Side chains at the interface between a minibinder and the phosphatase NudJ

A histidine, able both to pack with its flat ring and to form hydrogen bonds, lay on a surface helix of the target, the phosphatase NudJ from Halomonadaceae. Around it, charged and hydrophobic side chains from that helix, a neighboring strand and nearby loops made up the site for an 88-residue helical minibinder.

Target sequence: MTRFLPHVTVAAVVVDRDRFLLVEERDRLAIGAAPTVFNQPAGHLEANESLIDAVHRETLEESGWKITLEGYLGLYINTAPNGVVYHSHTFVARPGQRISQSLDEGIIQADWYGLTQIEALERDGRLRSPLVARRIHDALTARPYPLTLIRDLDHPS

Starting binder sequence: MTLEEELAEIRREEEEAIVELEALLAKRFGLKAWMEALEAEGLEDSEEYKAVKEAHEKVKKEARKVRIKLARLIDREERVIAAIEAAQ

Structure prediction before any mutation:
Amino acid sequence: MTRFLPHVTVAAVVVDRDRFLLVEERDRLAIGAAPTVFNQPAGHLEANESLIDAVHRETLEESGWKITLEGYLGLYINTAPNGVVYHSHTFVARPGQRISQSLDEGIIQADWYGLTQIEALERDGRLRSPLVARRIHDALTARPYPLTLIRDLDHPS
Amino acid sequence: MTLEEELAEIRREEEEAIVELEALLAKRFGLKAWMEALEAEGLEDSEEYKAVKEAHEKVKKEARKVRIKLARLIDREERVIAAIEAAQ
């Protein structure tokens, strides 16, 4: 019998005043009607990598931005249409500087979007998942937890 | 070494890694453009295309290693900044 292994991911809600960093990517799973969808910078935790290192790496890879973490927003658990269970650790961050214009394959662009634009994207089925809007709502209405909530014994601070 | 000295060293290492990453990304872009030119000529089966594609994949892997290094440096920077603030 094999153990159940959810997919562990990270995401960053990167906030600059009233705007949020979103990544436009090709919809390879055809979840929506449009050829591209929008998400926070996000991706899988890799072997020998802390959650904090992972969120910095994914944000660099998908957007080219250096960020400053403001705190831990929460653990989001969902099952994707293909049956995969995700455990998504979300952080709130502020932008530092953009250090590259070159992005990962499959990424169209990364840019800043206001709430009205994000609401329109949601109505038009352009967000990758329900988590995209939920993370933004939570970032606006909840205080992030201190990063010390995460006690990584393999990568102590 | 003082916390302020450690912070300065981390930032220097970040600057060096950023320069390295920029060079790798420029090389990746050039290799991608070369592949696209060969594709436009219908030469996807050529040995030249295969070699350029392999070089492109190698540079992608190198760039990823530098991004991992940068992520770790940024994490250390945040911790050192917090320690400096706690000591004040």
């Amino acid at each position: 019998m094999t153990r159940f292994l959810p997919h562990v991911t990270v995401a960053a809600v990167v906030v600059d005043r009233d705007r949020f960093l979103l990544v436009e990517e090709r919809d390879r799973l055809a979840i929506g009607a449009a050829p591209t969808v929008f998400n926070q910078p996000a991706g899988h935790l890799e072997a020998n990598e802390s959650l904090i290192d992972a969120v910095h790496r994914e944000t660099l890879e998908e957007s080219g931005w250096k960020i400053t973490l403001e705190g831990y927003l929460g653990l989001y658990i969902n099952t994707a249409p293909n049956g995969v269970v995700y455990h998504s650790h979300t952080f709130v961050a502020r932008p530092g500087q953009r250090i590259s214009q070159s992005l990962d394959e499959g990424i169209i662009q990364a840019d800043w979007y206001g709430l009205t634009q994000i609401e329109a994207l949601e109505r038009d089925g352009r967000l990758r998942s329900p988590l995209v809007a939920r993370r933004i709502h939570d970032a606006l209405t909840a205080r992030p937890y201190p990063l010390t909530l995460i006690r990584d014994l393999d990568h102590p601070s | 070494m003082t916390l302020e000295e450690e912070l300065a060293e981390i930032r220097r290492e970040e600057e060096e890694a950023i320069v390295e990453l920029e060079a790798l990304l420029a090389k990746r872009f050039g290799l991608k453009a070369w592949m696209e030119a060969l594709e436009a000529e219908g030469l996807e089966d050529s040995e030249e295309y295969k070699a350029v594609k392999e070089a492109h994949e190698k540079v992608k892997k190198e760039a990823r290693k530098v991004r991992i290094k940068l992520a770790r440096l940024i994490d250390r920077e945040e911790r050192v900044i917090a320690a400096i603030e706690a000591a004040q």

All structures and changes in binding described here were predicted by computation, and none was checked by experiment.

The binder's second helix supplied most of the starting interface, with Ala71, Ile74 and Glu78 gathered around that histidine, target His56. Its first helix reached target Lys66, Ile99 and Ser102. Each trial edited the template, meaning the best binder so far, and was judged against it.

Trial 1 put glutamine in place of Ile74 and was predicted to be harmful. The isoleucine had rested against target His56 and Lys66, whereas the variant could not be placed on the target with confidence. A neutral amide probably made a poor substitute for hydrocarbon against the histidine ring and the lysine's carbon chain. The template stayed as it was.

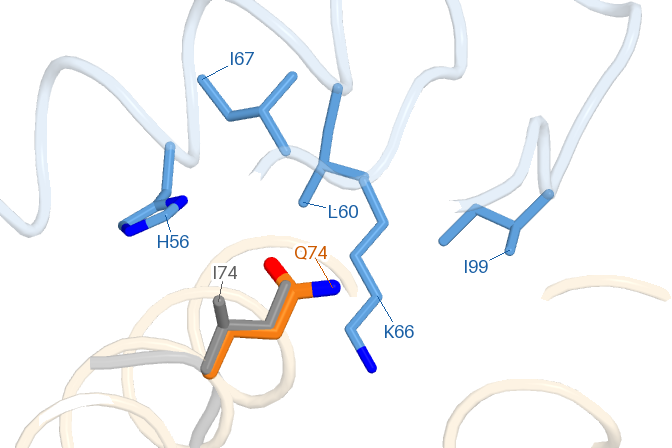
Glutamine (orange) in place of Ile74 (gray), overlaid on the template's pose, with target His56, Leu60 and Lys66 in blue. These views use one predicted model apiece and draw its polar contacts as dashes; the text goes by what most predictions agree on, which may be fewer bonds.

In trial 2, glutamate in place of Ala71 was computed to be unfavorable and was dropped. The alanine's methyl group had sat against His56 and Arg57 on the target helix. No reliable pose emerged for the variant, suggesting that the helices approached too closely here to admit a much longer side chain.

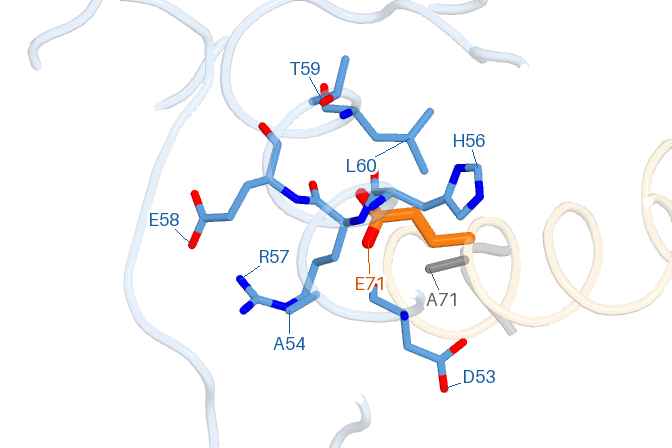
Glutamate in place of Ala71, overlaid on the template's pose beside target Asp53, His56 and Arg57.

Tyrosine in place of Arg64, in trial 3, was predicted to be harmful. From the second helix, the arginine had formed salt bridges with target Glu46 and Glu61, despite lying near the like charge of target Arg57. The variant had no dependable placement, plausibly because a neutral ring could not complement those acids. Arginine stayed.

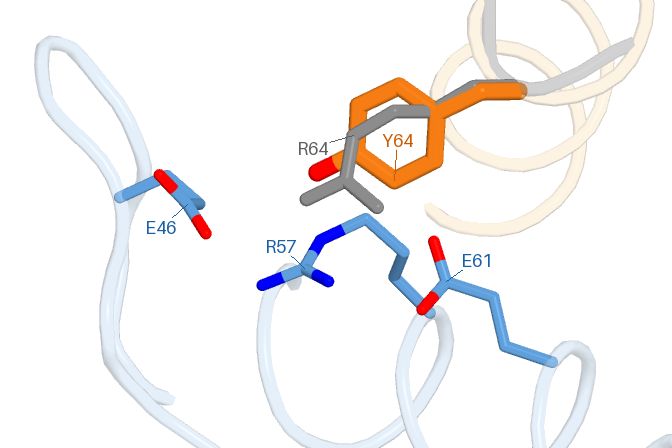
Tyrosine in place of Arg64, overlaid on the template's pose near target Glu46, Arg57 and Glu61.

Trial 4 combined tyrosine in place of Leu25 with histidine in place of Arg64, and the pair was computed to be unfavorable. Leu25, on the first helix, had touched target Ser102, while Arg64 had paired with the target glutamates. The variant's position was uncertain. Histidine is short and mostly uncharged at neutral pH, so it may have failed to replace the salt bridges, but the edit at position 25 could also have contributed. Neither was kept.

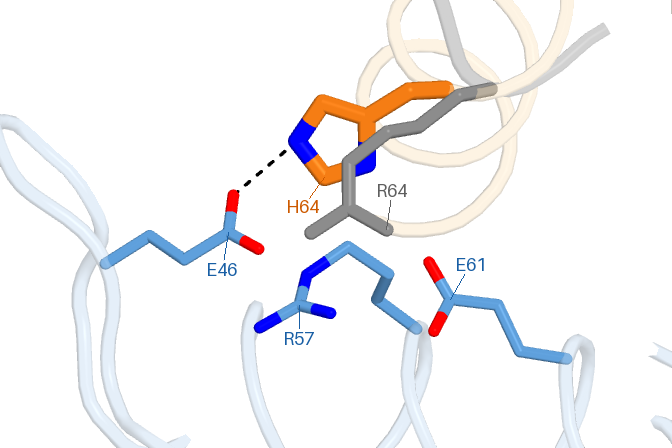
Histidine in place of Arg64, with target Glu46, Arg57 and Glu61.

Trial 5 tested isoleucine in place of Arg72, an edit predicted to be harmful and set aside. This second-helix arginine had donated a hydrogen bond to the backbone of target Asn48 and formed a salt bridge with target Asp53. No convincing complex was modelled for the variant. Isoleucine lacks both the reach and the polar tip of arginine, which may explain the loss.

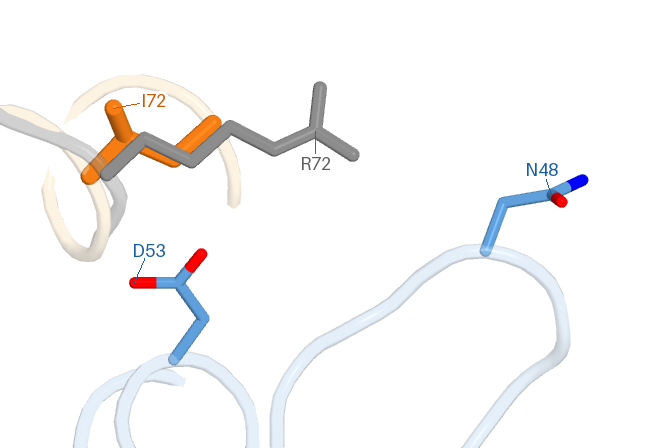
Isoleucine in place of Arg72, with target Asn48 and Asp53.

Glutamate in place of Ile74, in trial 6, was predicted to be harmless, with no clear gain. The binder adopted a different pose, in which the glutamate no longer touched target His56 but lay along target Lys66 and formed a salt bridge with it. That charge pairing, unavailable to glutamine, may have offset the lost packing. The template kept isoleucine.

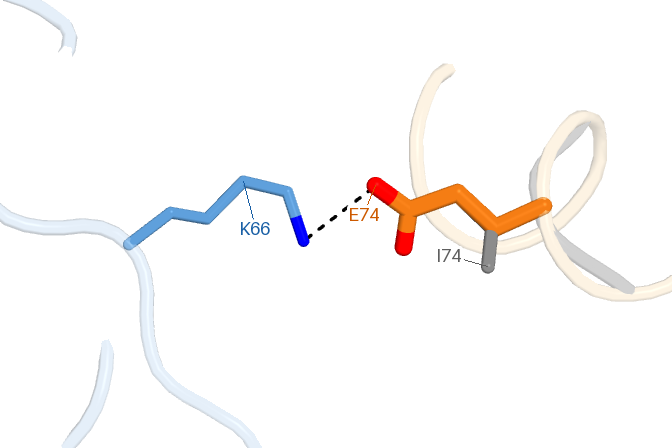
Glutamate in place of Ile74 beside target Lys66, with the earlier binder overlaid on the new pose.

Trial 7 put asparagine in place of Ile74, which was computed to be unfavorable and was not retained. Where isoleucine had fitted against target His56 and Lys66, no trustworthy contacts could be assigned. Short, polar and neutral, asparagine presumably offered neither the hydrophobic surface of isoleucine nor the compensating charge of glutamate.

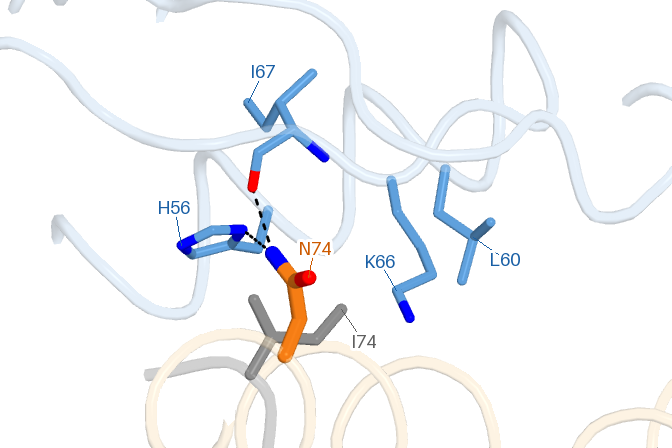
Asparagine in place of Ile74, with target His56, Leu60, Lys66 and Ile67.

In trial 8, aspartate in place of Arg72 and methionine in place of Glu78 were together predicted to be harmful. Arg72 had reached target Asn48 and Asp53, and Glu78, farther along the second helix, had hydrogen-bonded to target His56 and the backbone of target Leu69. The variant lacked a credible pose. Aspartate could have repelled target Asp53, and methionine makes weak hydrogen bonds at best, but their effects could not be separated. Both were dropped.

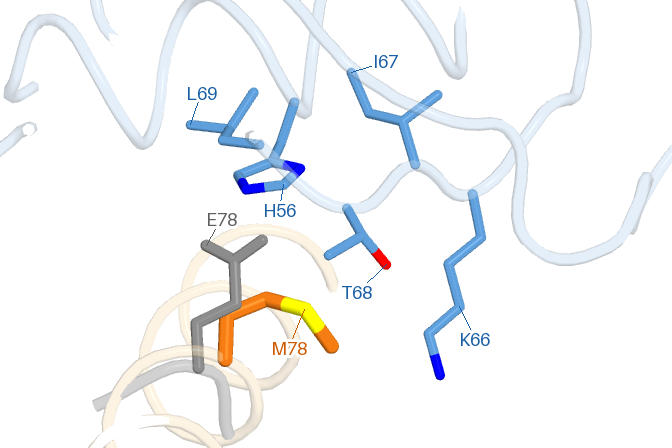
Methionine in place of Glu78, overlaid on the template's pose near target His56, Thr68 and Leu69.

Tyrosine in place of Ile74, in trial 9, was computed to be unfavorable, leaving the template unchanged. The isoleucine's contacts with target His56 and Lys66 gave way to an uncertain arrangement. Tyrosine has ample nonpolar surface, so the likelier difficulty was fitting its long, rigid ring between the target's helix and strand.

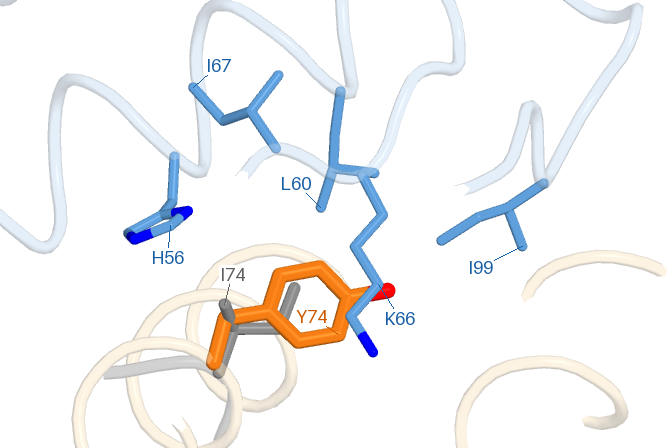
Tyrosine in place of Ile74, with target His56, Leu60, Lys66 and Ile99.

Trial 10 put threonine in place of Asp75 and was predicted to be very helpful. On the second helix, the aspartate had leaned on target Ile52 while holding its negative charge near target Asp53. Threonine preserved the packing and hydrogen-bonded to Asp53, so the gain probably came from exchanging repulsion for attraction. Binder Arg72 lost its salt bridge to that same aspartate, which suggested that the bridge was dispensable in this setting. This variant became the template.

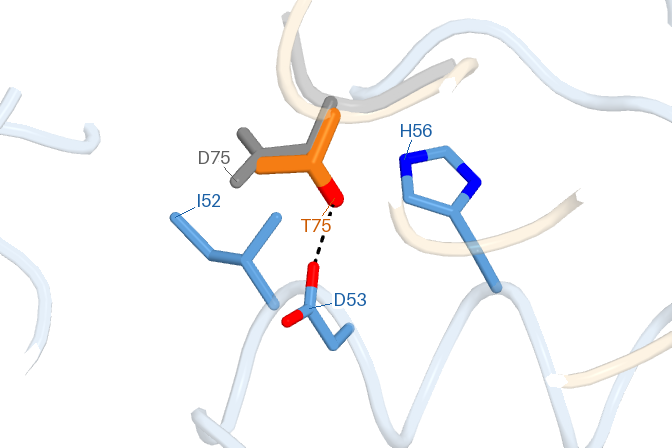
Threonine in place of Asp75, with target Ile52, Asp53 and His56.

In trial 11, arginine in place of Glu22 was computed to be favorable. The glutamate, on the first helix, had only grazed target Ile99, whereas arginine formed a hydrogen bond to the backbone of that loop residue. A long side chain ending in hydrogen-bond donors suits an exposed backbone carbonyl, a likely reason for the gain. Arg22 joined Thr75 in the template.

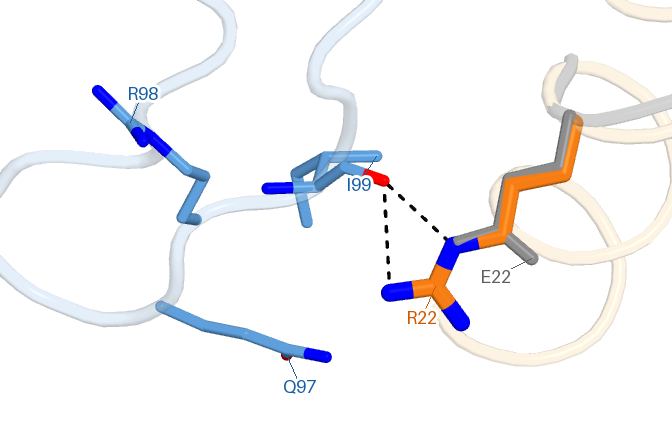
Arginine in place of Glu22, with target Gln97, Arg98 and Ile99.

Trial 12 paired valine in place of Arg22 with aspartate in place of Lys60, a combination predicted to be harmful. Valine lost the backbone hydrogen bond and merely brushed target Ile99. On the second helix, Lys60 had formed a salt bridge with target Glu105, but aspartate found no lasting partner. Either loss could have mattered, and the return of the bridge between binder Arg72 and target Asp53 evidently did not compensate. Neither edit was carried forward.

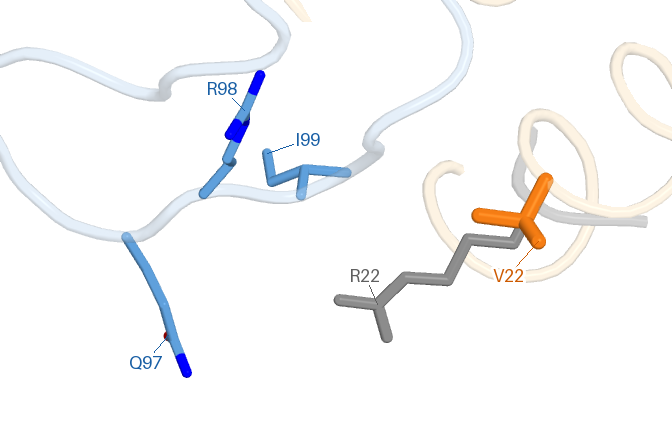
Valine in place of Arg22, with target Gln97, Arg98 and Ile99.

Phenylalanine in place of Ile18, in trial 13, was computed to be unfavorable. Both side chains packed against target Ile99 from the first helix, but with phenylalanine present, binder Arg22 lost its hydrogen bond to the Ile99 backbone. The larger ring may have disturbed the arginine, one helical turn away. Isoleucine remained.

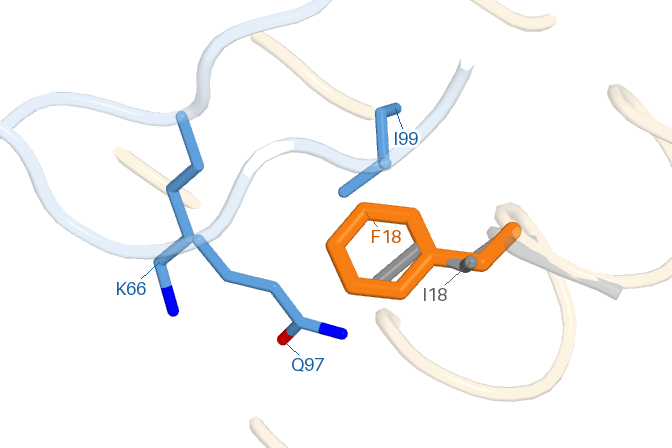
Phenylalanine in place of Ile18, with target Lys66, Gln97 and Ile99.

Trial 14 combined lysine in place of Arg64 with tyrosine in place of Arg67, and the pair was computed to be strongly favorable. Lysine kept the salt bridges to target Glu46 and Glu61 and now packed against target Arg57, although their like charges remained close. One turn along the second helix, Arg67 had touched target Glu61 and, in this template, formed a salt bridge with target Asp104. Tyrosine gave up that bridge and lay against both Leu60 and Glu61 of the target. Elsewhere, binder Lys32 gained a salt bridge with target Glu105.

Broader packing on the target helix, with positive charge preserved at position 64, was a reasonable explanation, though neither edit could be credited alone. Both entered the template.

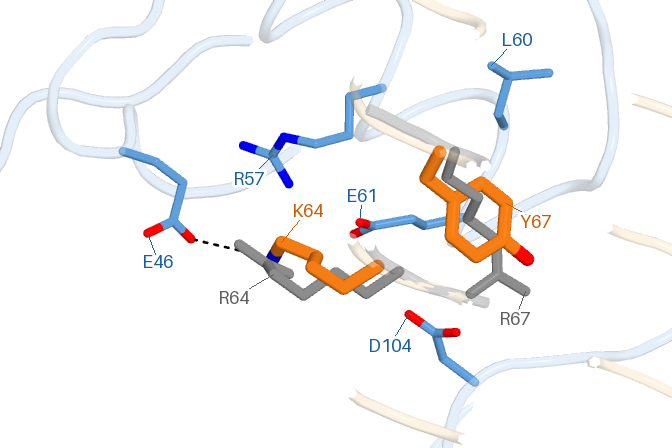
Lysine in place of Arg64 and tyrosine in place of Arg67, with target Glu46, Arg57, Leu60, Glu61 and Asp104.

Glutamine in place of Glu78, in trial 15, was predicted to be harmless but no improvement. The amide retained the hydrogen bond to the backbone of target Leu69, lost the one to target His56 and came to rest against target Thr68. A negative charge therefore seemed unnecessary here when the side chain could still bond to the strand. The template kept glutamate.

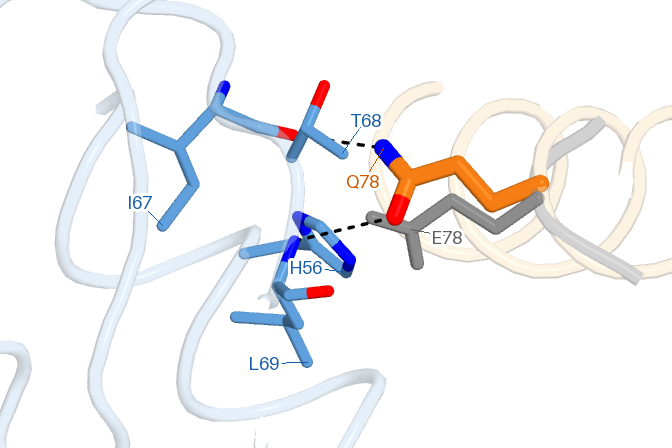
Glutamine in place of Glu78, with target His56, Thr68 and Leu69.

In trial 16, valine in place of Arg22 together with tyrosine in place of Ala71 was predicted to be severely harmful. Valine lost the bond to the backbone of target Ile99 and had no stable contact. Where alanine had fitted against target His56 and Arg57, tyrosine hydrogen-bonded to target Asp53 and pressed against that residue, His56 and Lys66, and the binder shifted. Binder Lys32 gained packing against target Glu105, the binder's own His56 hydrogen-bonded to that glutamate, and binder Lys64 packed against target Glu46. However, binder Glu14, Ile18 and Leu25 lost their respective contacts with target Lys66, Ile99 and Ser102.

The bulky ring may have acted as a wedge that displaced much of the first helix, although valine could have shared responsibility. Both edits were discarded.

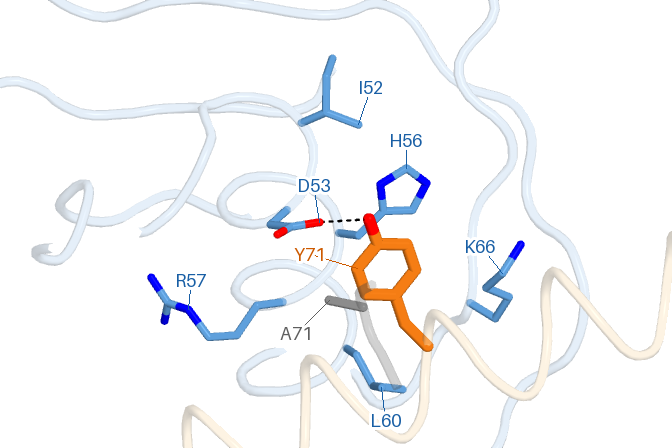
Tyrosine in place of Ala71, with target Asp53, His56, Arg57 and Lys66.

Trial 17 put tyrosine in place of Arg79 and was computed to be neutral. Near the end of the second helix, either side chain lay against Ser157, the target's terminal residue. This peripheral contact seemed to depend little on charge, and arginine stayed.

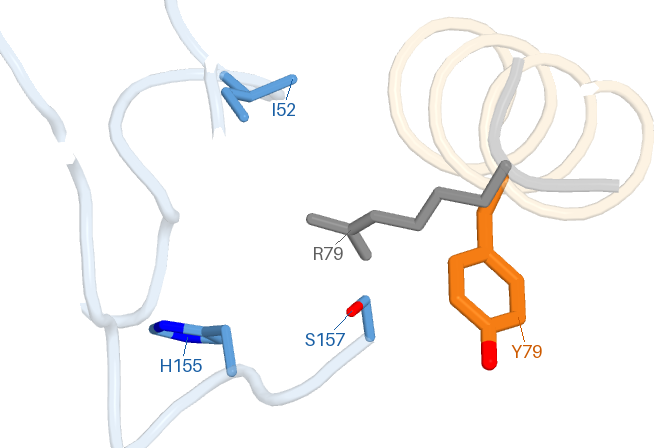
Tyrosine in place of Arg79, with target Ile52, His155 and Ser157.

The best design overall came from trial 14 and carried Arg22, Lys64, Tyr67 and Thr75. It was predicted to bind far better than the starting design, and its interface was modelled with confidence.

Final binder sequence: MTLEEELAEIRREEEEAIVELRALLAKRFGLKAWMEALEAEGLEDSEEYKAVKEAHEKVKKEAKKVYIKLARLITREERVIAAIEAAQ

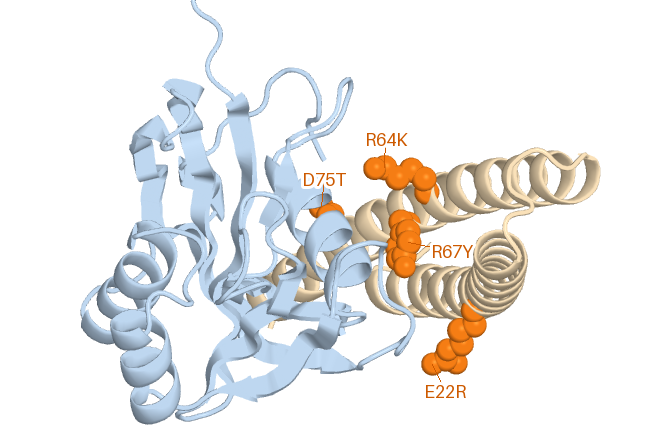
The whole final complex, with the target pale blue, the binder pale orange and the side chains that differ from the start as orange spheres.

At the center of this site, the predictions favored a small residue at binder position 71, against target His56 and Arg57, and isoleucine at 74, where only glutamate matched it among the variants tried, in a different pose. They favored a neutral hydrogen-bond donor, threonine, at 75 beside target Asp53, and lysine at 64 facing target Glu46 and Glu61 in combination with tyrosine at 67 over target Leu60. Long polar side chains at 22, 72 and 78 reached the target backbone, with arginine preferred at 22 and 72 and either glutamate or glutamine accepted at 78. Isoleucine suited position 18, while 79 tolerated arginine or tyrosine.

The final model also included contacts that no trial tested alone: binder Glu14 and Glu77 with target Lys66, binder Arg28 and Lys32 with the target loop from Leu103 to Glu105, and binder Leu25 and Leu70 with target Ser102 and Leu60, respectively. The predictions argued against larger side chains at 71, aromatic rings at 18 or 74, neutral amides at 74, aspartate at 75, and giving up the positive, hydrogen-bonding side chains at 22, 64 or 72.